# Shaping an antibody Fv against a DUF4145 protein

The target is a eukaryotic DUF4145 domain-containing protein: MGQGSSKYAHASNDYELVIKCSKELEFILEHDFSATGRGLHEKISSATNLPPELARQMRYLATIRNKLIHERGFDAIPDRANFIAKFEQSAKELETIVKARRGPSGDGACIIM

The starting Fv, with its heavy (H:) and light (L:) chains each numbered sequentially: VH: QVQLQESGPGLVKPSETLSLTCTVSGFSVSTAIIHWVRQAPGKGLEWLGVIYSGGSTTYNTPFTSRLTISVDTSKNQFSLKLSSVTAADTAVYYCAREDELPFDHWGQGTLVTVSS VL: EIVLTQSPDFQSVTPKEKVTITCRASQSVSVVLHWYQQKPDQSPKLLIKHATTLQSGIPSRFSGSGSGTDFTLTINSLEAEDAATYYCQQGLTTPLTFGQGTKLEIK

This is the structural model for those sequences.
Amino acid sequence: MGQGSSKYAHASNDYELVIKCSKELEFILEHDFSATGRGLHEKISSATNLPPELARQMRYLATIRNKLIHERGFDAIPDRANFIAKFEQSAKELETIVKARRGPSGDGACIIM
Amino acid sequence: QVQLQESGPGLVKPSETLSLTCTVSGFSVSTAIIHWVRQAPGKGLEWLGVIYSGGSTTYNTPFTSRLTISVDTSKNQFSLKLSSVTAADTAVYYCAREDELPFDHWGQGTLVTVSS
Amino acid sequence: EIVLTQSPDFQSVTPKEKVTITCRASQSVSVVLHWYQQKPDQSPKLLIKHATTLQSGIPSRFSGSGSGTDFTLTINSLEAEDAATYYCQQGLTTPLTFGQGTKLEIK
Repeated sequence: MGQGSSKYAHASNDYELVIKCSKELEFILEHDFSATGRGLHEKISSATNLPPELARQMRYLATIRNKLIHERGFDAIPDRANFIAKFEQSAKELETIVKARRGPSGDGACIIM
Repeated sequence: QVQLQESGPGLVKPSETLSLTCTVSGFSVSTAIIHWVRQAPGKGLEWLGVIYSGGSTTYNTPFTSRLTISVDTSKNQFSLKLSSVTAADTAVYYCAREDELPFDHWGQGTLVTVSS
Repeated sequence: EIVLTQSPDFQSVTPKEKVTITCRASQSVSVVLHWYQQKPDQSPKLLIKHATTLQSGIPSRFSGSGSGTDFTLTINSLEAEDAATYYCQQGLTTPLTFGQGTKLEIK
């Protein structure tokens, strides 16, 4: 496949996939964006200085995860490949922001804000 | 008891600036996501833009040069300014709160008429 | 820009009948499709969120289905108070867009 061995494409089912994706995003938001709250939606809401389109994309991911966990009869991700792509894009964008804030140099992070 | 209420002048002259406020209660302004939507008489809903927690905004393409959305957290108020108005800007203007993507609460709306 | 096309534009219906309104998106919005009801001289009210989830306080005769590009709002047994205009809205990608509306009237 084009992505080869993406660890997220390796998930054996959609429940495993959304759990892995949510854990990754929540970790980044908590540690690098001062996010608080119990779930991904709450962490997106409390995170500092998220670009608007990135936040909206992550809310879509959170919506899918919540439907798999809570909605009777919703047992699969509609368009799994698109979900993985959106998640990977979100994670890359978050990492880019974190590097820009701190980076190997660390010298410019505060000024950006 | 989430509440939103729009206010502003009902009449604005062509070429002037339409200025509205949305006063909110029952939720924190600093974590809120507030959208502005308008509806011309007898027409459908048109999304104008959004202000996110932290102050970032996104505007619908036709309005990027004329629209400013802002927040005053000390007053629990969101504001909309639309410059250089014409009769085509006559509409009911709504503010609405986003909760996990949908707009779960809307203000009552305020009619703004653009007329000489 | 994602265009949402509702069908029909207008429908005159008899109470207690089943009503189906469709919304077709020009590209996939996954499940990020919401339905609003607007009665004359009132603001819109959220009915269905995330394609299928009934909003708190909304009667169970309303339901939503679909994902991707094709969505349906169903009123299983129409009540007189359901006379209103119904809008679908995608929340996935800015600019956020609404369908053109479907007006339901009671015969």

All structures and binding changes here are computed predictions, not laboratory measurements.

## Heavy CDR3 and the light-chain loops

We begin at H:E98, which forms salt bridges with R56 and R59 (unprefixed residues belong to the target). Would you class the predicted effect of H:E98V on affinity as enhancing, neutral or detrimental?

Strongly detrimental. The Fv can no longer be placed reliably, so the starting design remains our template, the best so far. Valine probably leaves both arginines without their countercharge.

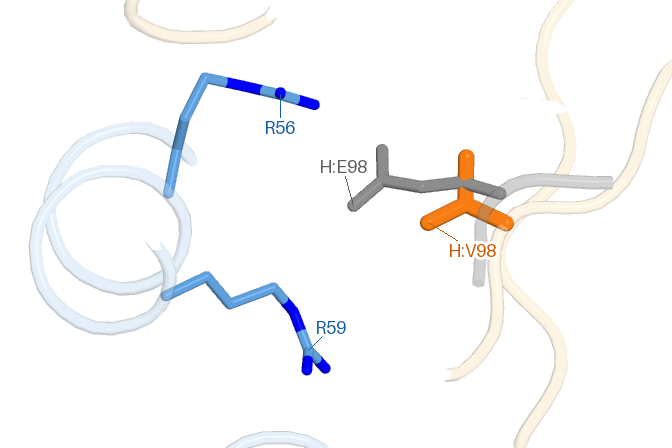
H:E98V laid onto the template's pose, with the old side chain gray, the new one orange and target residues R56 and R59 blue. The close-ups each come from a single predicted structure, whose polar contacts are dashed; some don't hold up in repeat predictions, and the text doesn't count them.

H:E100 rests against H41, L:S30 lies on Y60, and L:T93 grazes R56. What do H:E100K, L:S30R and L:T93E together do to predicted affinity?

They lower it sharply, and no dependable binding mode emerges. Two new positive charges may be unwelcome on an arginine-bearing surface, but we cannot blame any one mutation.

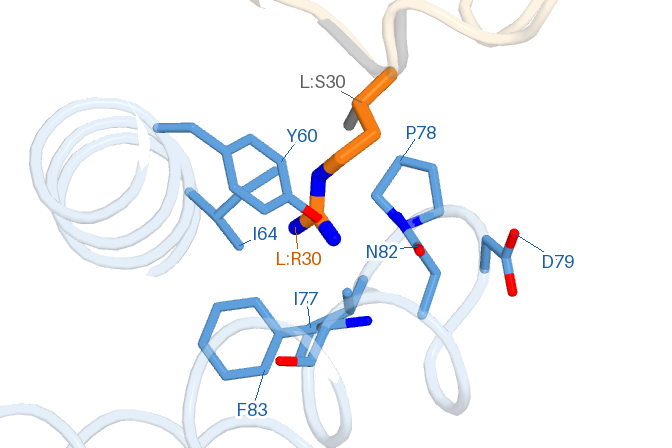
L:S30R laid onto the template's pose, near Y60, I64, D79 and N82.

H:L101 lies against R56 and R59, and L:S30 against Y60. Could you judge whether H:L101M with L:S30G makes a better or a worse predicted binder?

A worse one. Methionine keeps only R59, glycine hardly reaches Y60, and H:S56 comes away from P52. Thinner packing is the likely cost, though its division between the mutations is unknown.

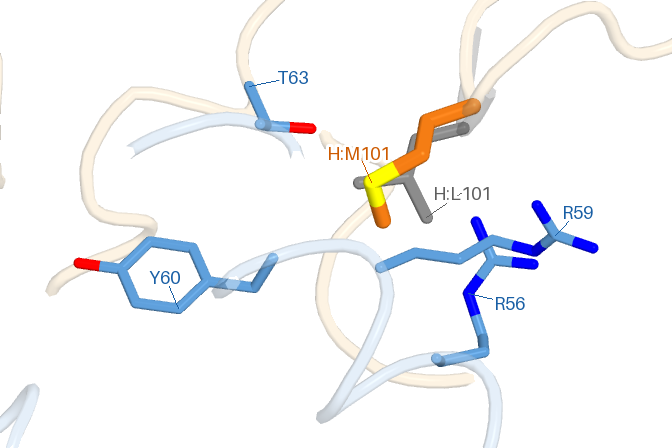
H:L101M with R56, R59, Y60 and T63.

L:V31 nestles among I64, K67 and F74. Is L:V31Y predicted to be enhancing, neutral or detrimental for binding?

Severely detrimental, with no trustworthy placement of the Fv. A space that suits a compact valine may be too tight for an aromatic ring. The template is still the starting design.

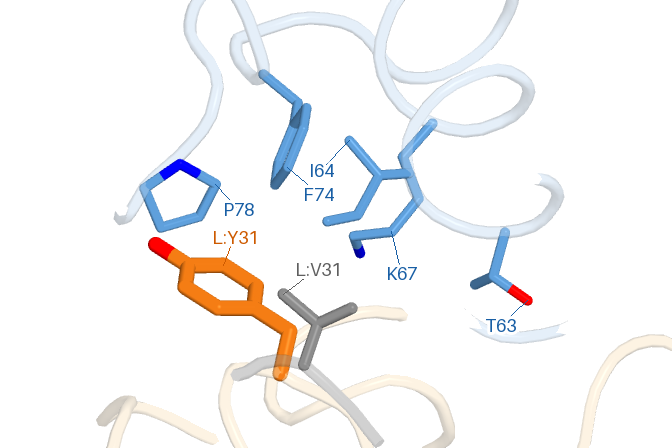
L:V31Y among T63, I64, K67, F74 and P78.

## Heavy CDR2 and the CDR3 loops

Neither H:S53 nor H:P102 holds a steady contact with the target. What do H:S53K and H:P102Y do to modelled affinity?

They raise it, and both enter the template. H:K53 hydrogen-bonds to the backbone of S45 and A47, where a helix gives way to a loop, while H:Y102 finds no lasting partner. H:L101 gains Y60, although H:S56 loosens from P52, L:L96 loosens from R56, and H:E98 loses its bridge to R59. Lysine plausibly reaches carbonyls that serine cannot, but the tyrosine could also help by reshaping its loop.

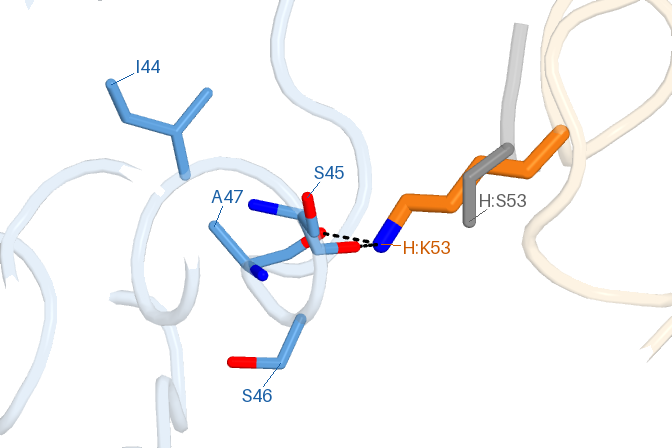
H:S53K beside I44, S45, S46 and A47.

In this template H:S56 skims P52, H:D99 has no regular target partner, and L:T94 just brushes R56. Would you expect a better or a worse binder from H:S56A, H:D99N and L:T94L?

A better one, by prediction, and all three carry forward. L:L94 now sits against R56, while alanine still skims P52 and asparagine stays unengaged. Leucine may cover the hydrocarbon stem of the arginine, though this step does not isolate its contribution.

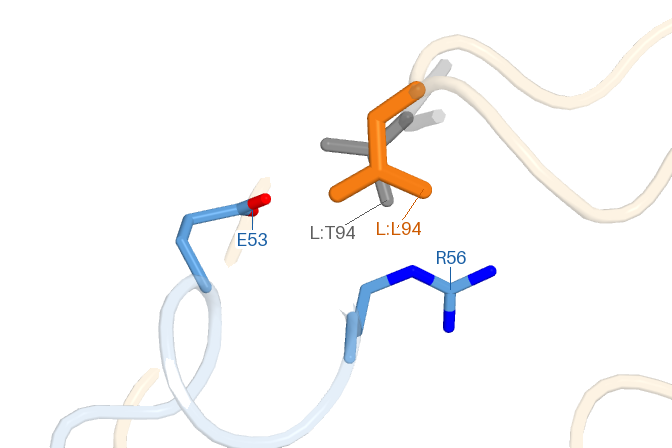
L:T94L with E53 and R56.

H:E98 pairs with R56, the backbone of L:G91 hydrogen-bonds to that same arginine, and L:V31 contacts I64, K67 and F74. How would you classify H:E98W, L:V31I and L:G91Q together: enhancing, neutral or detrimental?

Highly detrimental to predicted binding, leaving no reliable complex to inspect. The step removes a charge and enlarges three contact residues, so lost pairing and crowding are both plausible.

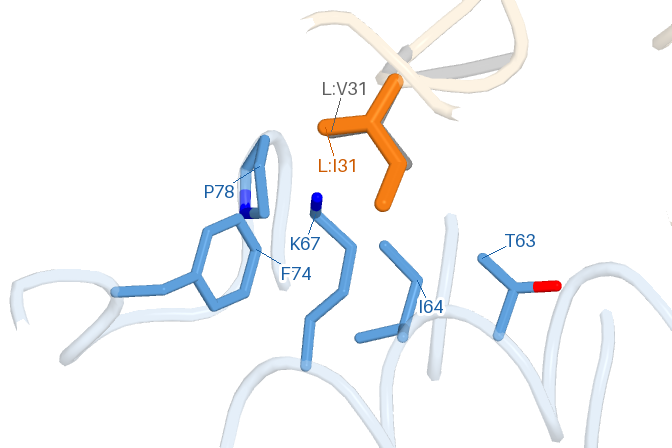
L:V31I laid onto the template's pose, near I64, K67 and F74.

## Around H41 and light CDR2

Return to H:E100, which leans on H41. What does H:E100L alone do to computed affinity?

It lowers it. Leucine keeps H41 and adds R59, so lost packing is no explanation. Perhaps glutamate's negative charge suits this basic neighbourhood even without a salt bridge.

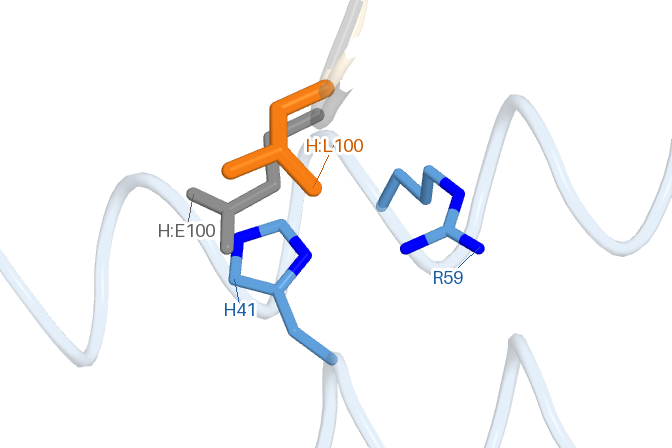
H:E100L with H41 and R59.

H:E100 is back against H41, and L:T53 lightly touches K67 and E71. May I ask whether H:E100Y with L:T53Y gives a better or a worse predicted binder?

A much worse one. H:Y100 lies against H41 and R59, and L:Y53 against K67, but H:K53 loses its hydrogen bond to A47. Accommodating two rings may disturb the fit elsewhere.

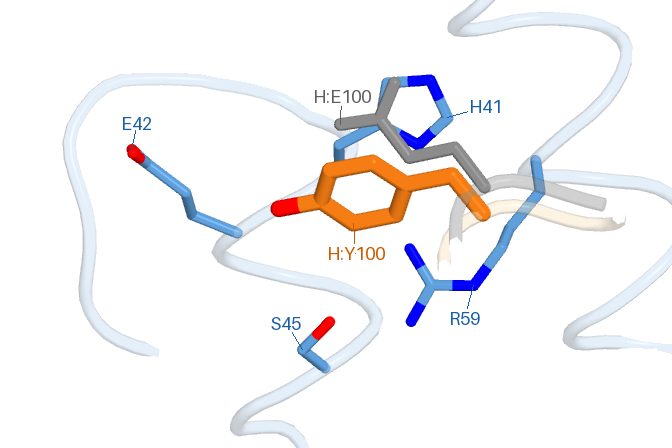
H:E100Y with H41, E42, S45 and R59.

L:T53 again grazes K67 and E71, while L:L92 rests on Y60. Is the modelled effect of L:T53R with L:L92W enhancing, neutral or detrimental?

Heavily detrimental. The arginine finds no stable contact, and although tryptophan spans Y60 and K86, H:L101 loses Y60. Repulsion near K67 or crowding around Y60 could be responsible.

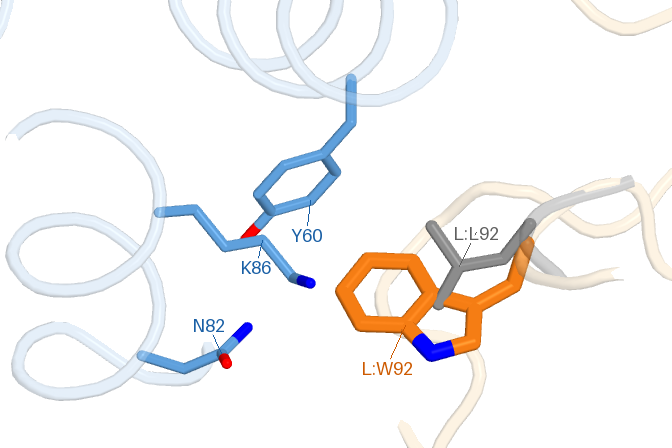
L:L92W with Y60, N82 and K86.

## The R56 helix and the S45 edge

Consider H:E98 again, with its salt bridge to R56. What does H:E98R do to predicted affinity?

It lowers it drastically, and the Fv finds no convincing position. A positive side chain presumably repels the arginine that glutamate attracts. Together with H:E98V, this argues for an acid here.

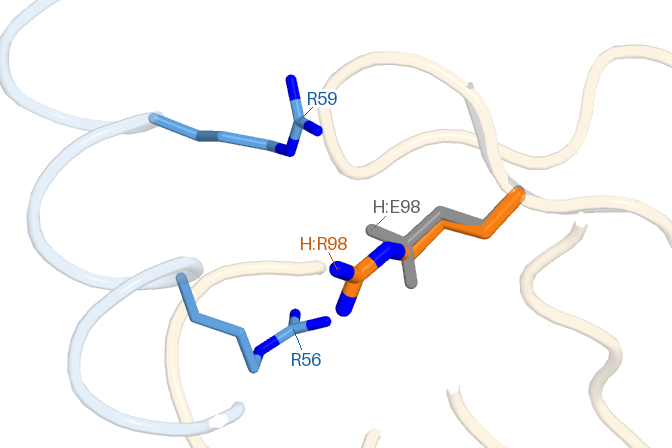
H:E98R laid onto the template's pose, with R56 and R59.

H:K53 donates hydrogen bonds to the backbone of S45 and A47, and L:L94 lies along R56. Can you tell whether H:K53D with L:L94I yields a better or a worse binder?

A far worse one, in the prediction. Aspartate scarcely reaches S45, whereas isoleucine keeps R56. L:S30 and L:V32 gain contacts with Y60, and L:V31 loses I64. Charged aspartate cannot donate hydrogen bonds to carbonyls, which makes it the likelier cause, though it is not tested alone.

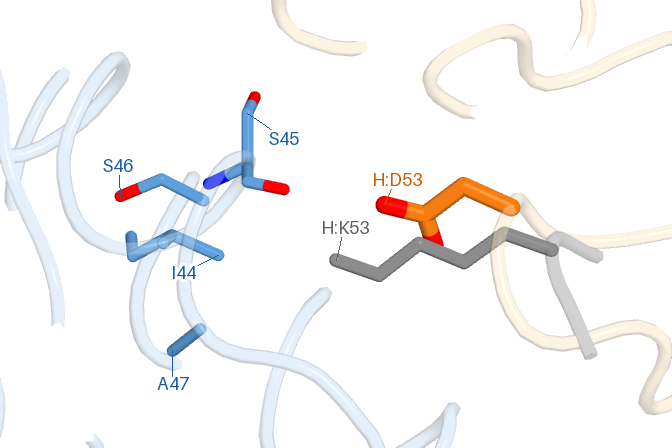
H:K53D beside I44, S45, S46 and A47.

## Around Y60

L:L92 sits against the side chain of Y60. Where would you place the computed effect of L:L92R: enhancing, neutral or detrimental?

Neutral, so the template keeps leucine. Arginine still rests on Y60, which gains a hydrogen bond from L:S30 and closer contact with L:V32. Its long hydrocarbon stem probably stands in for leucine.

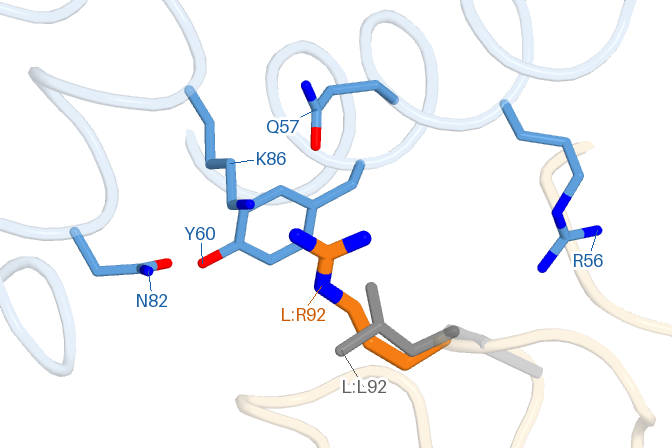
L:L92R with R56, Q57, Y60, N82 and K86.

H:E100 touches H41, H:L101 spans R56, R59 and Y60, and L:L92 also meets Y60. What happens to predicted affinity with H:E100S, H:L101W and L:L92M?

It falls steeply, and the placement is too uncertain to read contacts from. Tryptophan may overfill the space against the helix, and losing the charge of H:E100 could add to the cost.

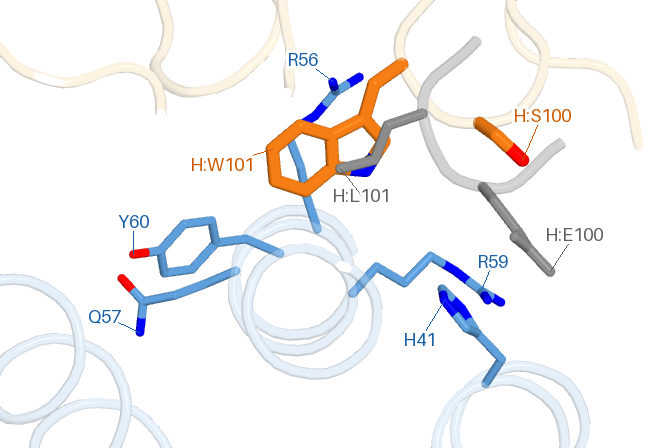
H:L101W and H:E100S with H41, R56, R59 and Y60.

L:V32 makes only glancing contact with Y60. Could you assess whether L:V32I makes the modelled binder better or worse?

Better, and the mutation joins the template. Isoleucine settles against both Y60 and T63. Because it comes alone we can give it the credit, and its extra carbon probably fills a small gap beside the helix.

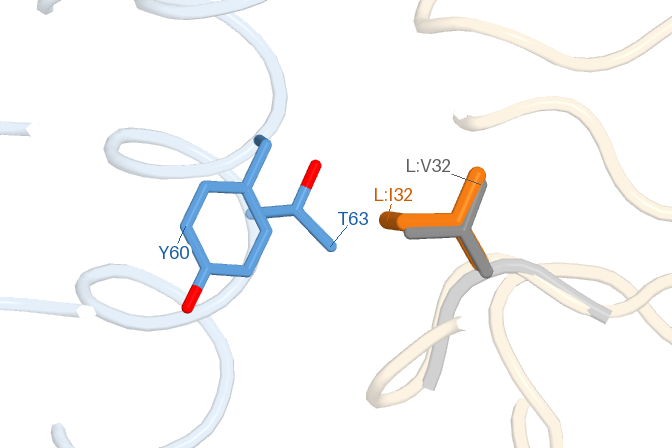
L:V32I with Y60 and T63.

L:S30 lies on Y60, L:T53 skims K67 and E71, and L:L96 brushes R56. Are L:S30F, L:T53H and L:L96Y jointly enhancing, neutral or detrimental for predicted affinity?

Very detrimental. Phenylalanine reaches Y60, D79 and N82, histidine holds no steady contact, and tyrosine only brushes R56. The Fv shifts, breaking the bridge from H:E98 to R56 and parting L:S67 from P78. The added bulk seems to gain local contacts at the expense of the overall fit.

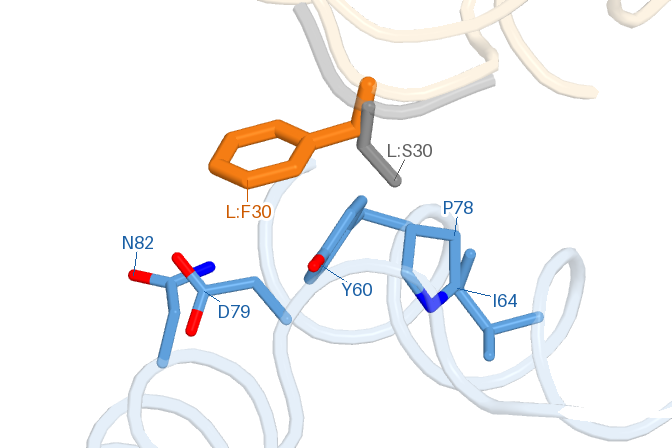
L:S30F with Y60, I64, P78, D79 and N82.

## From heavy CDR3 to the K67 edge

H:E98 bridges to R56, H:E100 meets H41, and L:I32 covers Y60 and T63. What do H:E98D, H:E100N and L:I32V do to computed affinity?

They lower it greatly. Aspartate keeps the bridge, asparagine keeps H41 and hydrogen-bonds to T63, and H:Y52 gains R56. However, valine only grazes Y60, and H:K53 loses A47. Undoing the isoleucine probably explains part of the drop, and the shorter heavy-chain residues may also contribute.

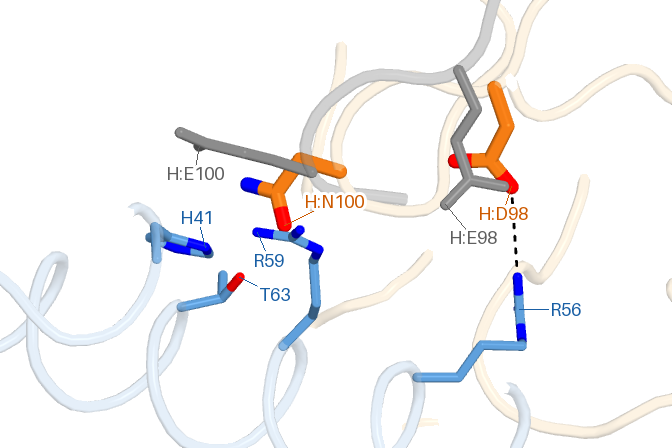
H:E100N and H:E98D with H41, R56, R59 and T63.

L:T53 remains just within reach of K67 and E71. Would you say L:T53V gives a better or a worse predicted binder?

Neither. It stays comparable, and the template keeps threonine. Valine has a similar shape and makes the same faint contacts, suggesting that the hydroxyl contributes little here.

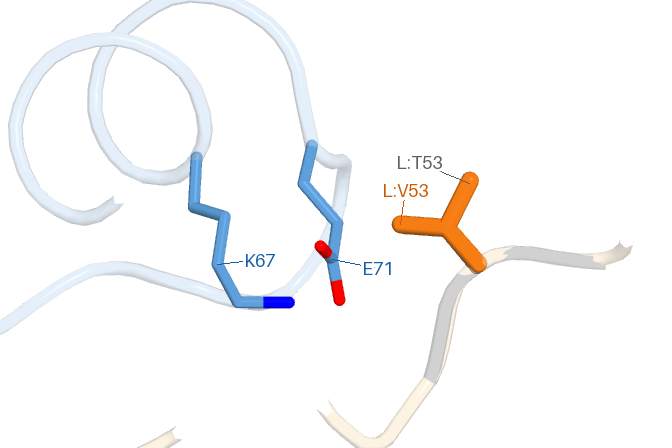
L:T53V with K67 and E71.

## The whole interface

The best design carries H:S53K, H:S56A, H:D99N, H:P102Y, L:V32I and L:T94L. Its interface is confidently modelled, and it is predicted to bind far better than the start.

Its sequence is: VH: QVQLQESGPGLVKPSETLSLTCTVSGFSVSTAIIHWVRQAPGKGLEWLGVIYKGGATTYNTPFTSRLTISVDTSKNQFSLKLSSVTAADTAVYYCARENELYFDHWGQGTLVTVSS VL: EIVLTQSPDFQSVTPKEKVTITCRASQSVSVILHWYQQKPDQSPKLLIKHATTLQSGIPSRFSGSGSGTDFTLTINSLEAEDAATYYCQQGLTLPLTFGQGTKLEIK

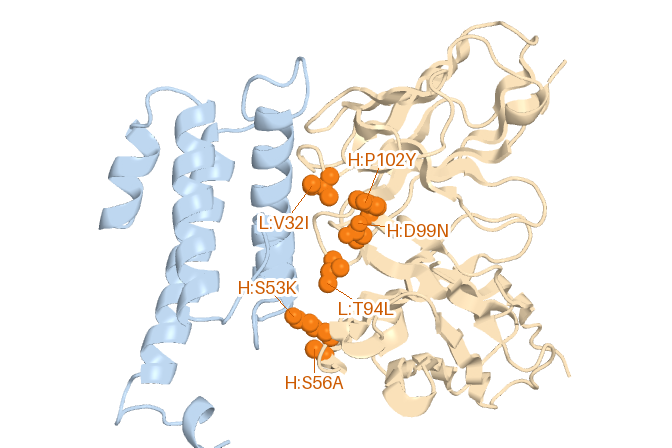
The final complex, with the target pale blue, the binder pale orange and side chains that differ from the start as orange spheres.

So what does this target want? Facing the basic patch around R56, R59 and H41, the predictions favor glutamate at H:E98 and H:E100. Beside the backbone of S45 and A47 they favor a long hydrogen-bond donor, H:K53, although that evidence comes from paired mutations.

Along the helix from R56 to K67, they favor closely fitted aliphatic side chains: a compact L:V31, the slightly larger L:I32, and leucines at H:L101 and L:L94, the last two supported only by combined steps. The best design also keeps hydrogen bonds from L:G91 to R56, L:H50 to K67, and L:T52 to K67 and E71. There is some latitude at L:L92, which accepts arginine, and at L:T53, which accepts valine.

The predictions weigh against removing or reversing the charge of either glutamate, and against bringing large aromatic rings into positions that already touch the target. Several such variants add contacts and still fare worse, so the favored design fills small gaps while preserving charge pairing and the overall fit.